Biochemist: The target is a J domain-containing protein from an Acidobacteriota bacterium, possibly just one domain of it: MLDKQQTWIEKYRAALLETDPTRQLERIEEAYSAIQGHAEESRAQRFEKEALDDARLILRLLREESLGRASSPWL

The starting nanobody, numbered sequentially along its chain, is: EVQLQASGGGLVQAGGSLRLSCAASGRRFGLYGTAWFRQAPGKEREFVTAIGGIKRKTSYTDSVKGRFTISRDNAKNTVYLEMNSLKPEDTAVYYCATGPPGGLHFLRFGENMDYWGQGTQVTVSS

Structural biologist: Every structure and every effect on binding here is a computed prediction, not a measurement.

Biochemist: What would you expect from R27A and R28Y in the binder's CDR1, with P100E in CDR3?

Structural biologist: Expect weaker binding, likely. Two positive charges go and a negative one arrives, but neither this mutant nor the starting design has a reliable placement on the target, so I can't point to a lost contact. The starting design remains the template, our best so far.

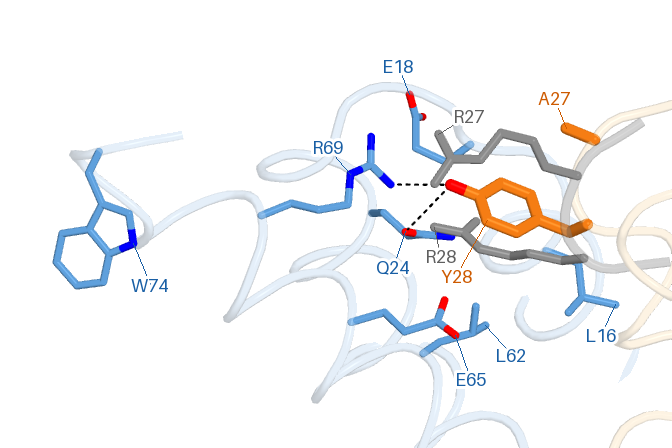
R28Y and R27A near target Leu16, Glu18, Gln24 and Glu65, with old side chains gray, new ones orange and target residues blue. These views use one predicted model apiece and draw its polar contacts as dashes; the discussion ignores those that don't recur across predictions.

Biochemist: Would it bind better or worse after Y32R in CDR1 and G102H in CDR3?

Structural biologist: Worse, by prediction. An aromatic ring gives way to a charge, and a flexible glycine to a ring. The binding position is still uncertain, leaving the cause open.

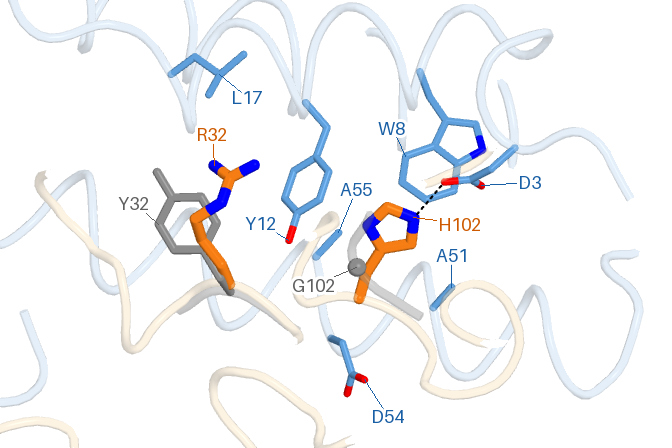
G102H and Y32R with target Tyr12, Leu17 and Asp54.

Biochemist: How would you classify the mutant with Y32W, G102D and G103Q?

Structural biologist: As affinity-reducing in the model. Losing two adjacent glycines could restrict how CDR3 bends, but without a trustworthy complex I can't separate that from the larger ring at 32.

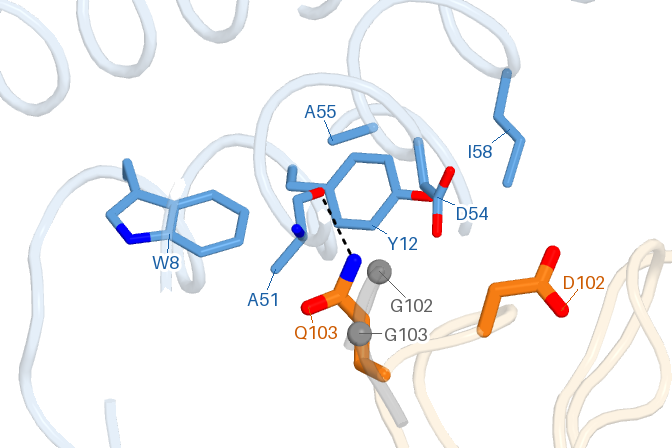
G103Q and G102D with target Trp8, Tyr12 and Asp54.

Biochemist: Do R27Q, K55Y and H105W, one in each CDR, cost us anything?

Structural biologist: Yes, predicted binding drops. The replacements remove two positive charges and add aromatic bulk, and the binder still finds no definite place to sit.

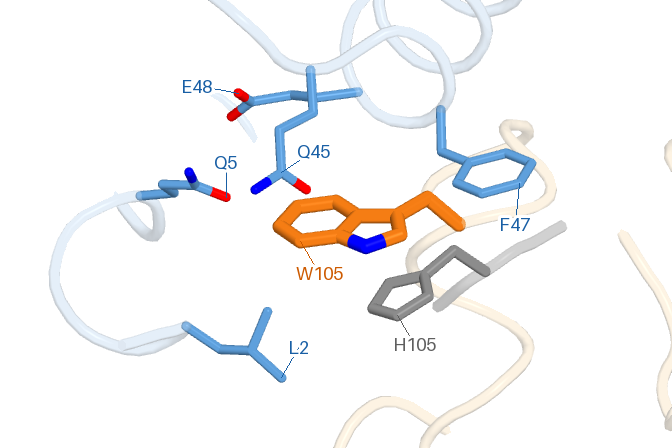
H105W with target Leu2, Phe47 and Glu48.

Biochemist: Would F106M and D114S, both in CDR3, help or hurt?

Structural biologist: Hurt, the model suggests. A flat ring becomes a flexible chain and an acid becomes a small polar residue, with no dependable contacts to explain the decline.

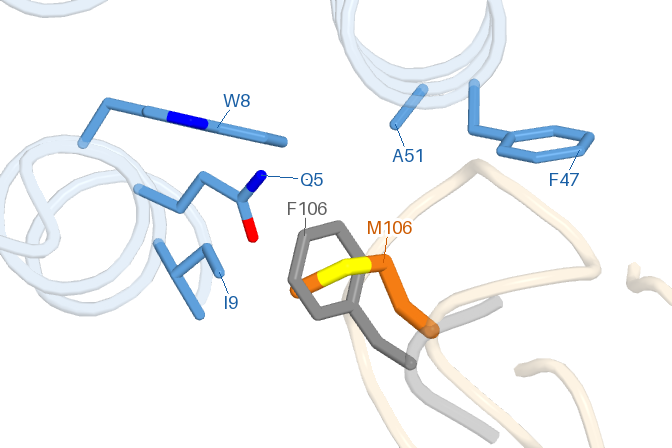
F106M with target Trp8, Ile9 and Phe47.

Biochemist: In which direction do Y32D and F106I push binding?

Structural biologist: Downward, as computed. Both remove aromatic rings, which often supply broad packing surfaces, though the docking is too uncertain to show whether that matters here.

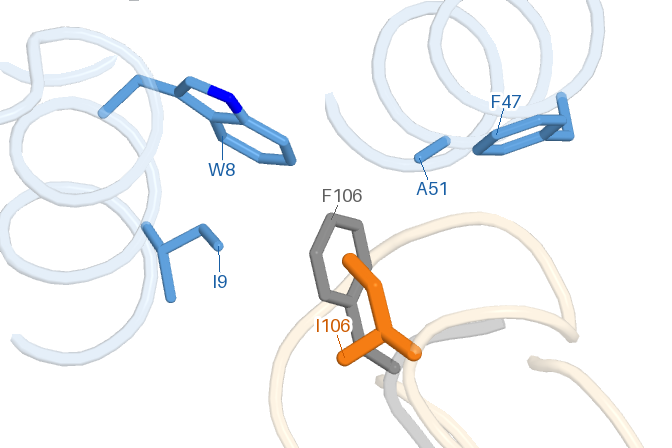
F106I with target Trp8, Ile9, Phe47 and Ala51.

Biochemist: What would you expect from L31F, R56K and Y115F, spread across the three CDRs?

Structural biologist: Expect roughly unchanged binding. Each replacement keeps its general character, whether hydrophobic, positive or aromatic. The complex stays unresolved, and we keep the template.

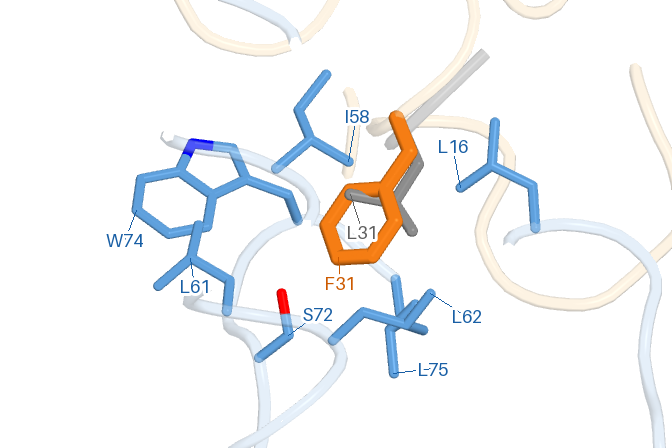
L31F with target Leu16, Ile58, Leu62 and Trp74.

Biochemist: Better or worse after L31Q in CDR1, I54L in CDR2 and G102S in CDR3?

Structural biologist: Worse, apparently, in the prediction. Position 31 turns polar, 54 changes its branching and 102 loses flexibility. No convincing arrangement emerges to tell those effects apart.

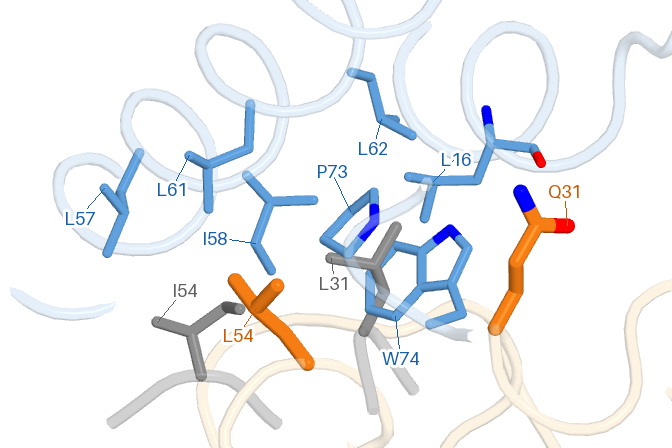
I54L and L31Q with target Leu16, Leu57 and Ile58.

Biochemist: How would you classify N112F with D114Y, in CDR3?

Structural biologist: As affinity-enhancing, by prediction, and the binder now takes up a defined position. Its Phe112 rests against target Leu2, Asp3, Lys4 and Ile9, while its Tyr114 lies on target Arg13, Leu16 and Leu17. I infer that rings cover this largely hydrophobic surface better than the small polar side chains they replace, though I can't divide the credit. This mutant becomes the template.

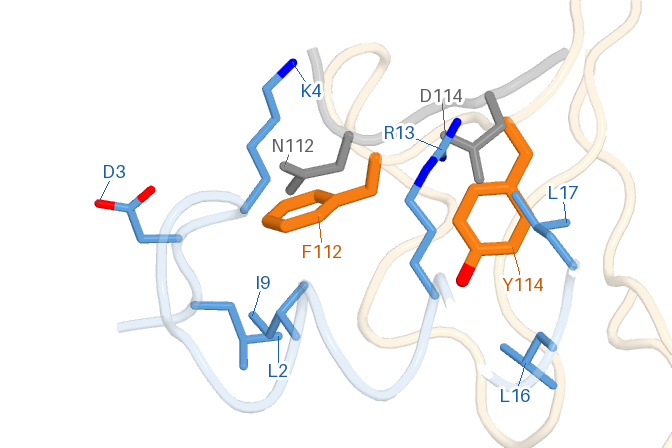
N112F and D114Y with target Leu2, Ile9, Arg13, Leu16 and Leu17.

Biochemist: Do R28P, F106L and Y115N cost us anything?

Structural biologist: Yes, a great deal of predicted binding, and the defined placement with it. In the template, binder Arg28 forms a salt bridge with target Glu65, hydrogen-bonds to Gln24 and leans on Leu62 and Trp74. Proline can't supply that charge or reach. Binder Phe106 touches target Leu2 and Ile9, and binder Tyr115 covers target Leu17. Both rings go too, so any of the three replacements could be responsible.

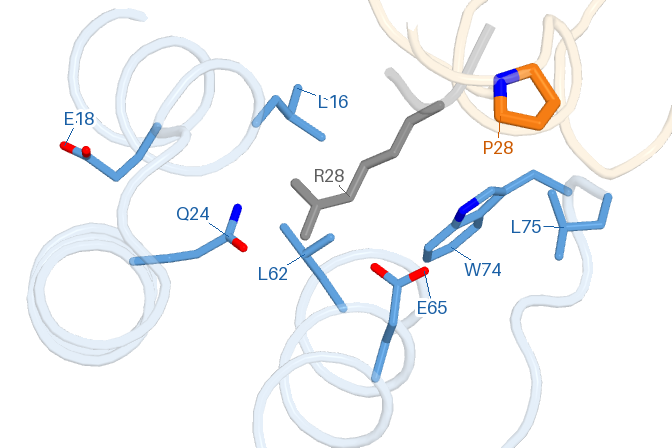
R28P, laid onto the template's pose, with target Gln24, Leu62, Glu65 and Trp74.

Biochemist: Would K55H, H105L and F112N help or hurt?

Structural biologist: Hurt badly, in the model, and again no clear complex forms. The template pairs binder Lys55 with target Asp54, sets binder His105 against target Glu50 and Ala51, and puts binder Phe112 on the patch around target Ile9. Returning 112 to asparagine removes a ring that arrived with the defined placement. That makes it a plausible cause, but not an isolated one.

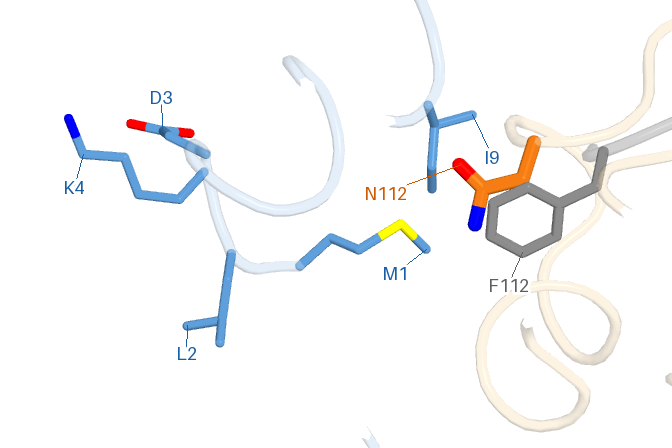
F112N with target Leu2, Asp3, Lys4 and Ile9.

Biochemist: In which direction do G52N in CDR2, and P100I and F106Y in CDR3, push binding?

Structural biologist: Upward, as modelled. Binder Ile100 reaches target Tyr12, where proline has no lasting contact. Binder Tyr106 keeps target Leu2 and Ile9 and adds Trp8, Phe47 and Ala51. Binder Asn52 holds nothing consistently.

Nearby, the binder's Pro101 gains a backbone hydrogen bond to target Tyr12, and its His105 meets target Phe47. Fuller CDR3 packing seems to outweigh the contacts lost between binder Leu31 and Tyr32 and target Leu16, and between binder Phe112 and target Asp3. All three replacements enter the template.

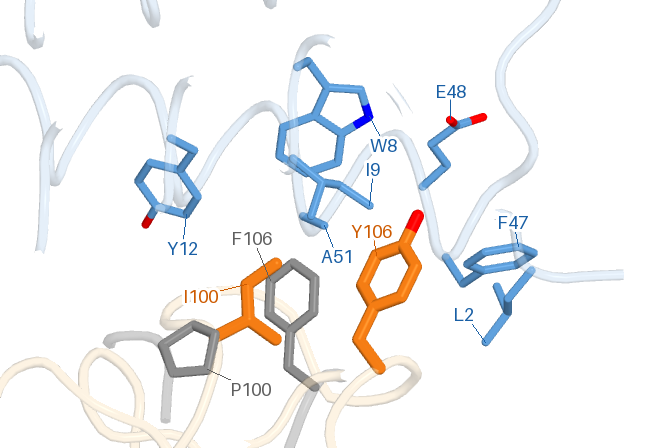
F106Y and P100I with target Trp8, Ile9, Tyr12 and Phe47.

Biochemist: What would you expect from R28T, L31I and P101S?

Structural biologist: Expect weaker binding. Binder Thr28 loses arginine's salt bridge to target Glu65 and its packing on Leu62 and Trp74. Binder Ile31 keeps target Ile58 but trades Trp74 for Leu16 and Leu62. Binder Ser101 only grazes target Asp54 and Ile58, whereas proline fits against Tyr12, Leu16 and Ile58 and makes that backbone hydrogen bond. New contacts from binder Asn52 and Lys55 to target Asp54 don't appear to compensate.

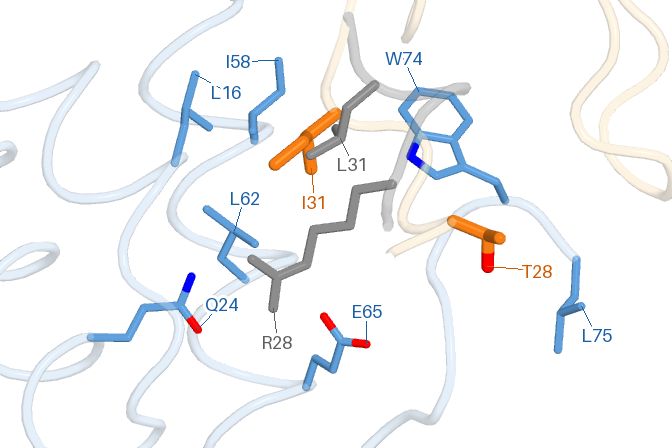
L31I and R28T with target Leu16, Ile58, Leu62, Glu65 and Trp74.

Biochemist: Better or worse after F29Y with P101S?

Structural biologist: Neither, it should be similar, so the template stays. Binder Ser101 again gives up proline's contacts, and binder Tyr29 just brushes target Trp74, where phenylalanine has no regular partner. CDR3 loses a little other packing, but binder Arg28 gains a hydrogen bond to the target's Ala15 backbone, and binder Leu31 adds target Leu62 and Leu75. Since serine is tolerated here, the previous decline may owe more to R28T or L31I.

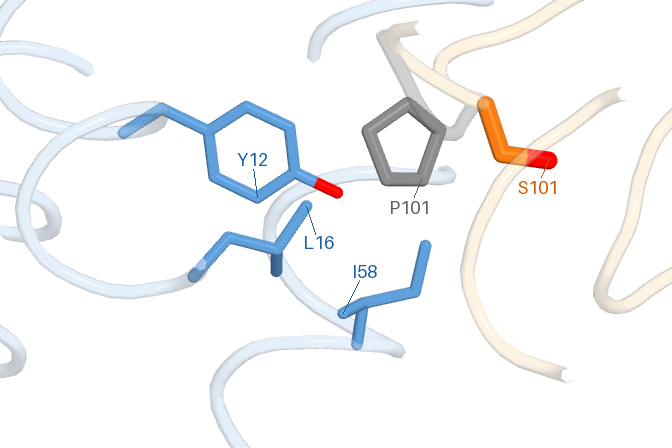
P101S with target Tyr12, Leu16 and Ile58.

Biochemist: How would you classify G102D with Y106F?

Structural biologist: As neutral, by prediction. Binder Gly102 skims target Ala51, Asp54 and Ile58, and aspartate there puts a negative charge close to Asp54. Binder Phe106 keeps most of tyrosine's packing but loses target Trp8, while binder Pro101 loses its hydrogen bond and some packing. Gains from binder Leu31, Lys55 and Ile100, on target Leu16, Asp54 and Arg13 respectively, may offset this. Neither replacement is kept.

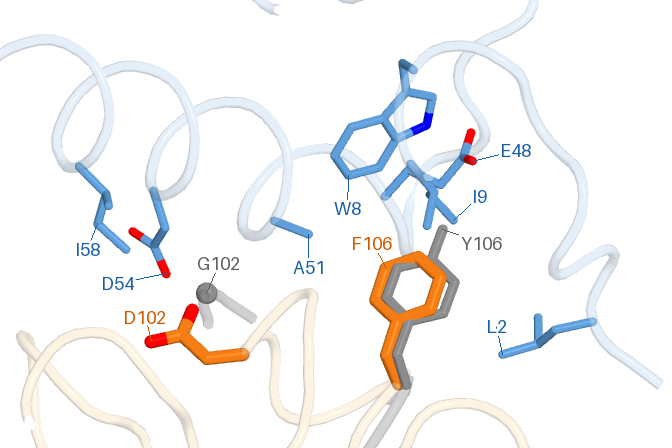
Y106F and G102D with target Trp8, Ile9, Ala51 and Asp54.

Biochemist: Do L31R and Y114R cost us anything?

Structural biologist: Yes, predicted binding falls sharply, and the binder's position becomes uncertain. In the template, binder Leu31 nestles against target Ile58 and Trp74, and binder Tyr114 against target Arg13 and Leu16. Both replacements bring charge to hydrophobic contacts, and arginine at 114 might also repel Arg13. Either could account for the loss.

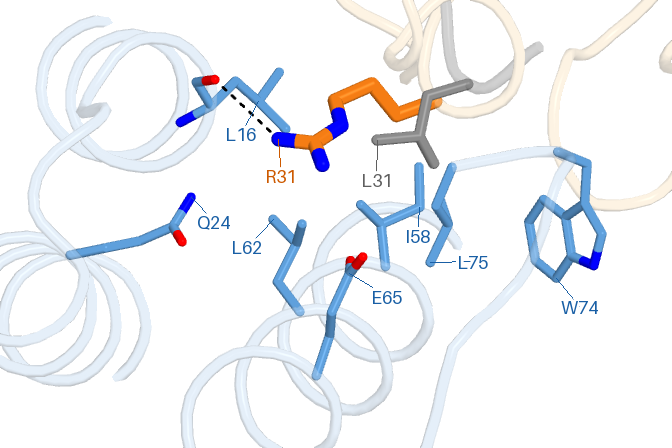
L31R with target Leu16, Ile58, Leu62 and Trp74.

Biochemist: Would R27F, Y32W and I100V help or hurt?

Structural biologist: Neither, really, in the model, although the binder shifts. Binder Phe27 loses arginine's faint contact with target Glu18 and Thr19. Binder Trp32 adds target Leu16 to Leu17, and binder Val100 adds target Arg13 to Tyr12. Binder Leu31 moves from target Trp74 to Leu16, Leu62 and Leu75, while binder Pro101 lets go of target Tyr12. It looks like an even exchange, and the template stands.

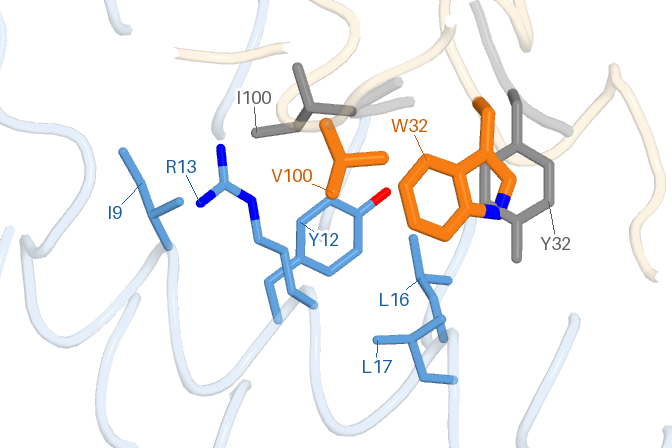
I100V and Y32W with target Tyr12, Arg13, Leu16 and Leu17.

Biochemist: In which direction do K55T in CDR2 and F109Y in CDR3 push binding?

Structural biologist: Strongly upward, by prediction, and both are kept. The local contacts don't explain it: binder Thr55 scarcely reaches target Asp54, giving up lysine's salt bridge, and binder Tyr109 loses phenylalanine's contact with target Leu2. The gains are hydrogen bonds elsewhere, from binder Arg27 to target Gln24, binder Arg28 to the target's Ala15 backbone, and binder Asn52 to target Asp54. The loops may settle better, but I can't say which replacement allows that.

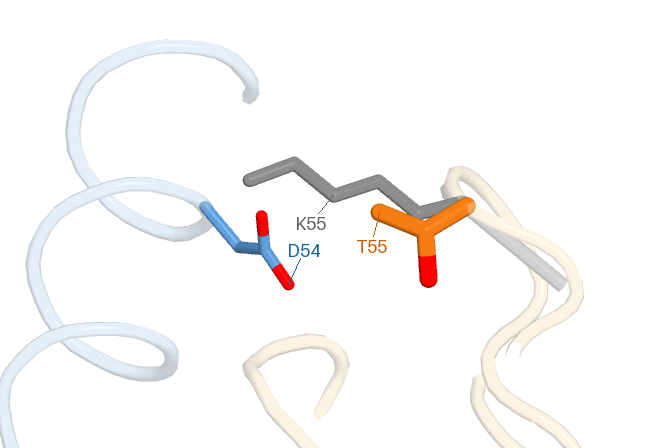
K55T with target Asp54.

Biochemist: Which design comes out best overall?

Structural biologist: That last mutant, carrying G52N, K55T, P100I, F106Y, F109Y, N112F and D114Y. Its predicted binding is far better than the starting design's, though confidence in the interface is only moderate. Its sequence is: EVQLQASGGGLVQAGGSLRLSCAASGRRFGLYGTAWFRQAPGKEREFVTAINGITRKTSYTDSVKGRFTISRDNAKNTVYLEMNSLKPEDTAVYYCATGIPGGLHYLRYGEFMYYWGQGTQVTVSS

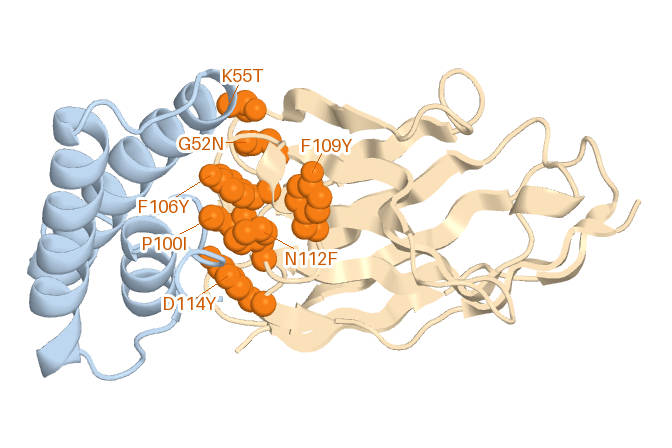
The whole final complex, with the target pale blue, the binder pale orange and side chains that differ from the start as orange spheres.

Biochemist: So what does this target want from a binder?

Structural biologist: The predictions favor hydrophobic and aromatic cover along the target helix from Trp8 to Leu17. The binder's Phe112 sits on Ile9, its Tyr114 on Arg13 and Leu16, and its Tyr32 and Tyr115 on Leu17. Binder Ile100 and Pro101 meet target Tyr12, and binder Tyr106 spans target Trp8, Ile9 and Ala51 while hydrogen-bonding to Glu48. Binder His105 covers target Phe47, and binder Leu31 and Ile54 cover target Ile58.

Around that core, they favor polar partners. Binder Arg28 pairs with target Glu65 and, like binder Arg27, bonds to target Gln24 and nearby backbone. Binder Lys57 pairs with target Glu50. Target Asp54 takes hydrogen bonds from binder Asn52 and the Gly103 backbone, and needs no salt bridge from binder position 55.

Similar side chains seem tolerated at binder positions 32, 100 and 106. The predictions argue against losing Arg28, putting charge at 31 and 114, or removing the rings at 106, 112 and 115. Every mutant combines replacements, so those warnings are inferences from combinations rather than verdicts on single residues.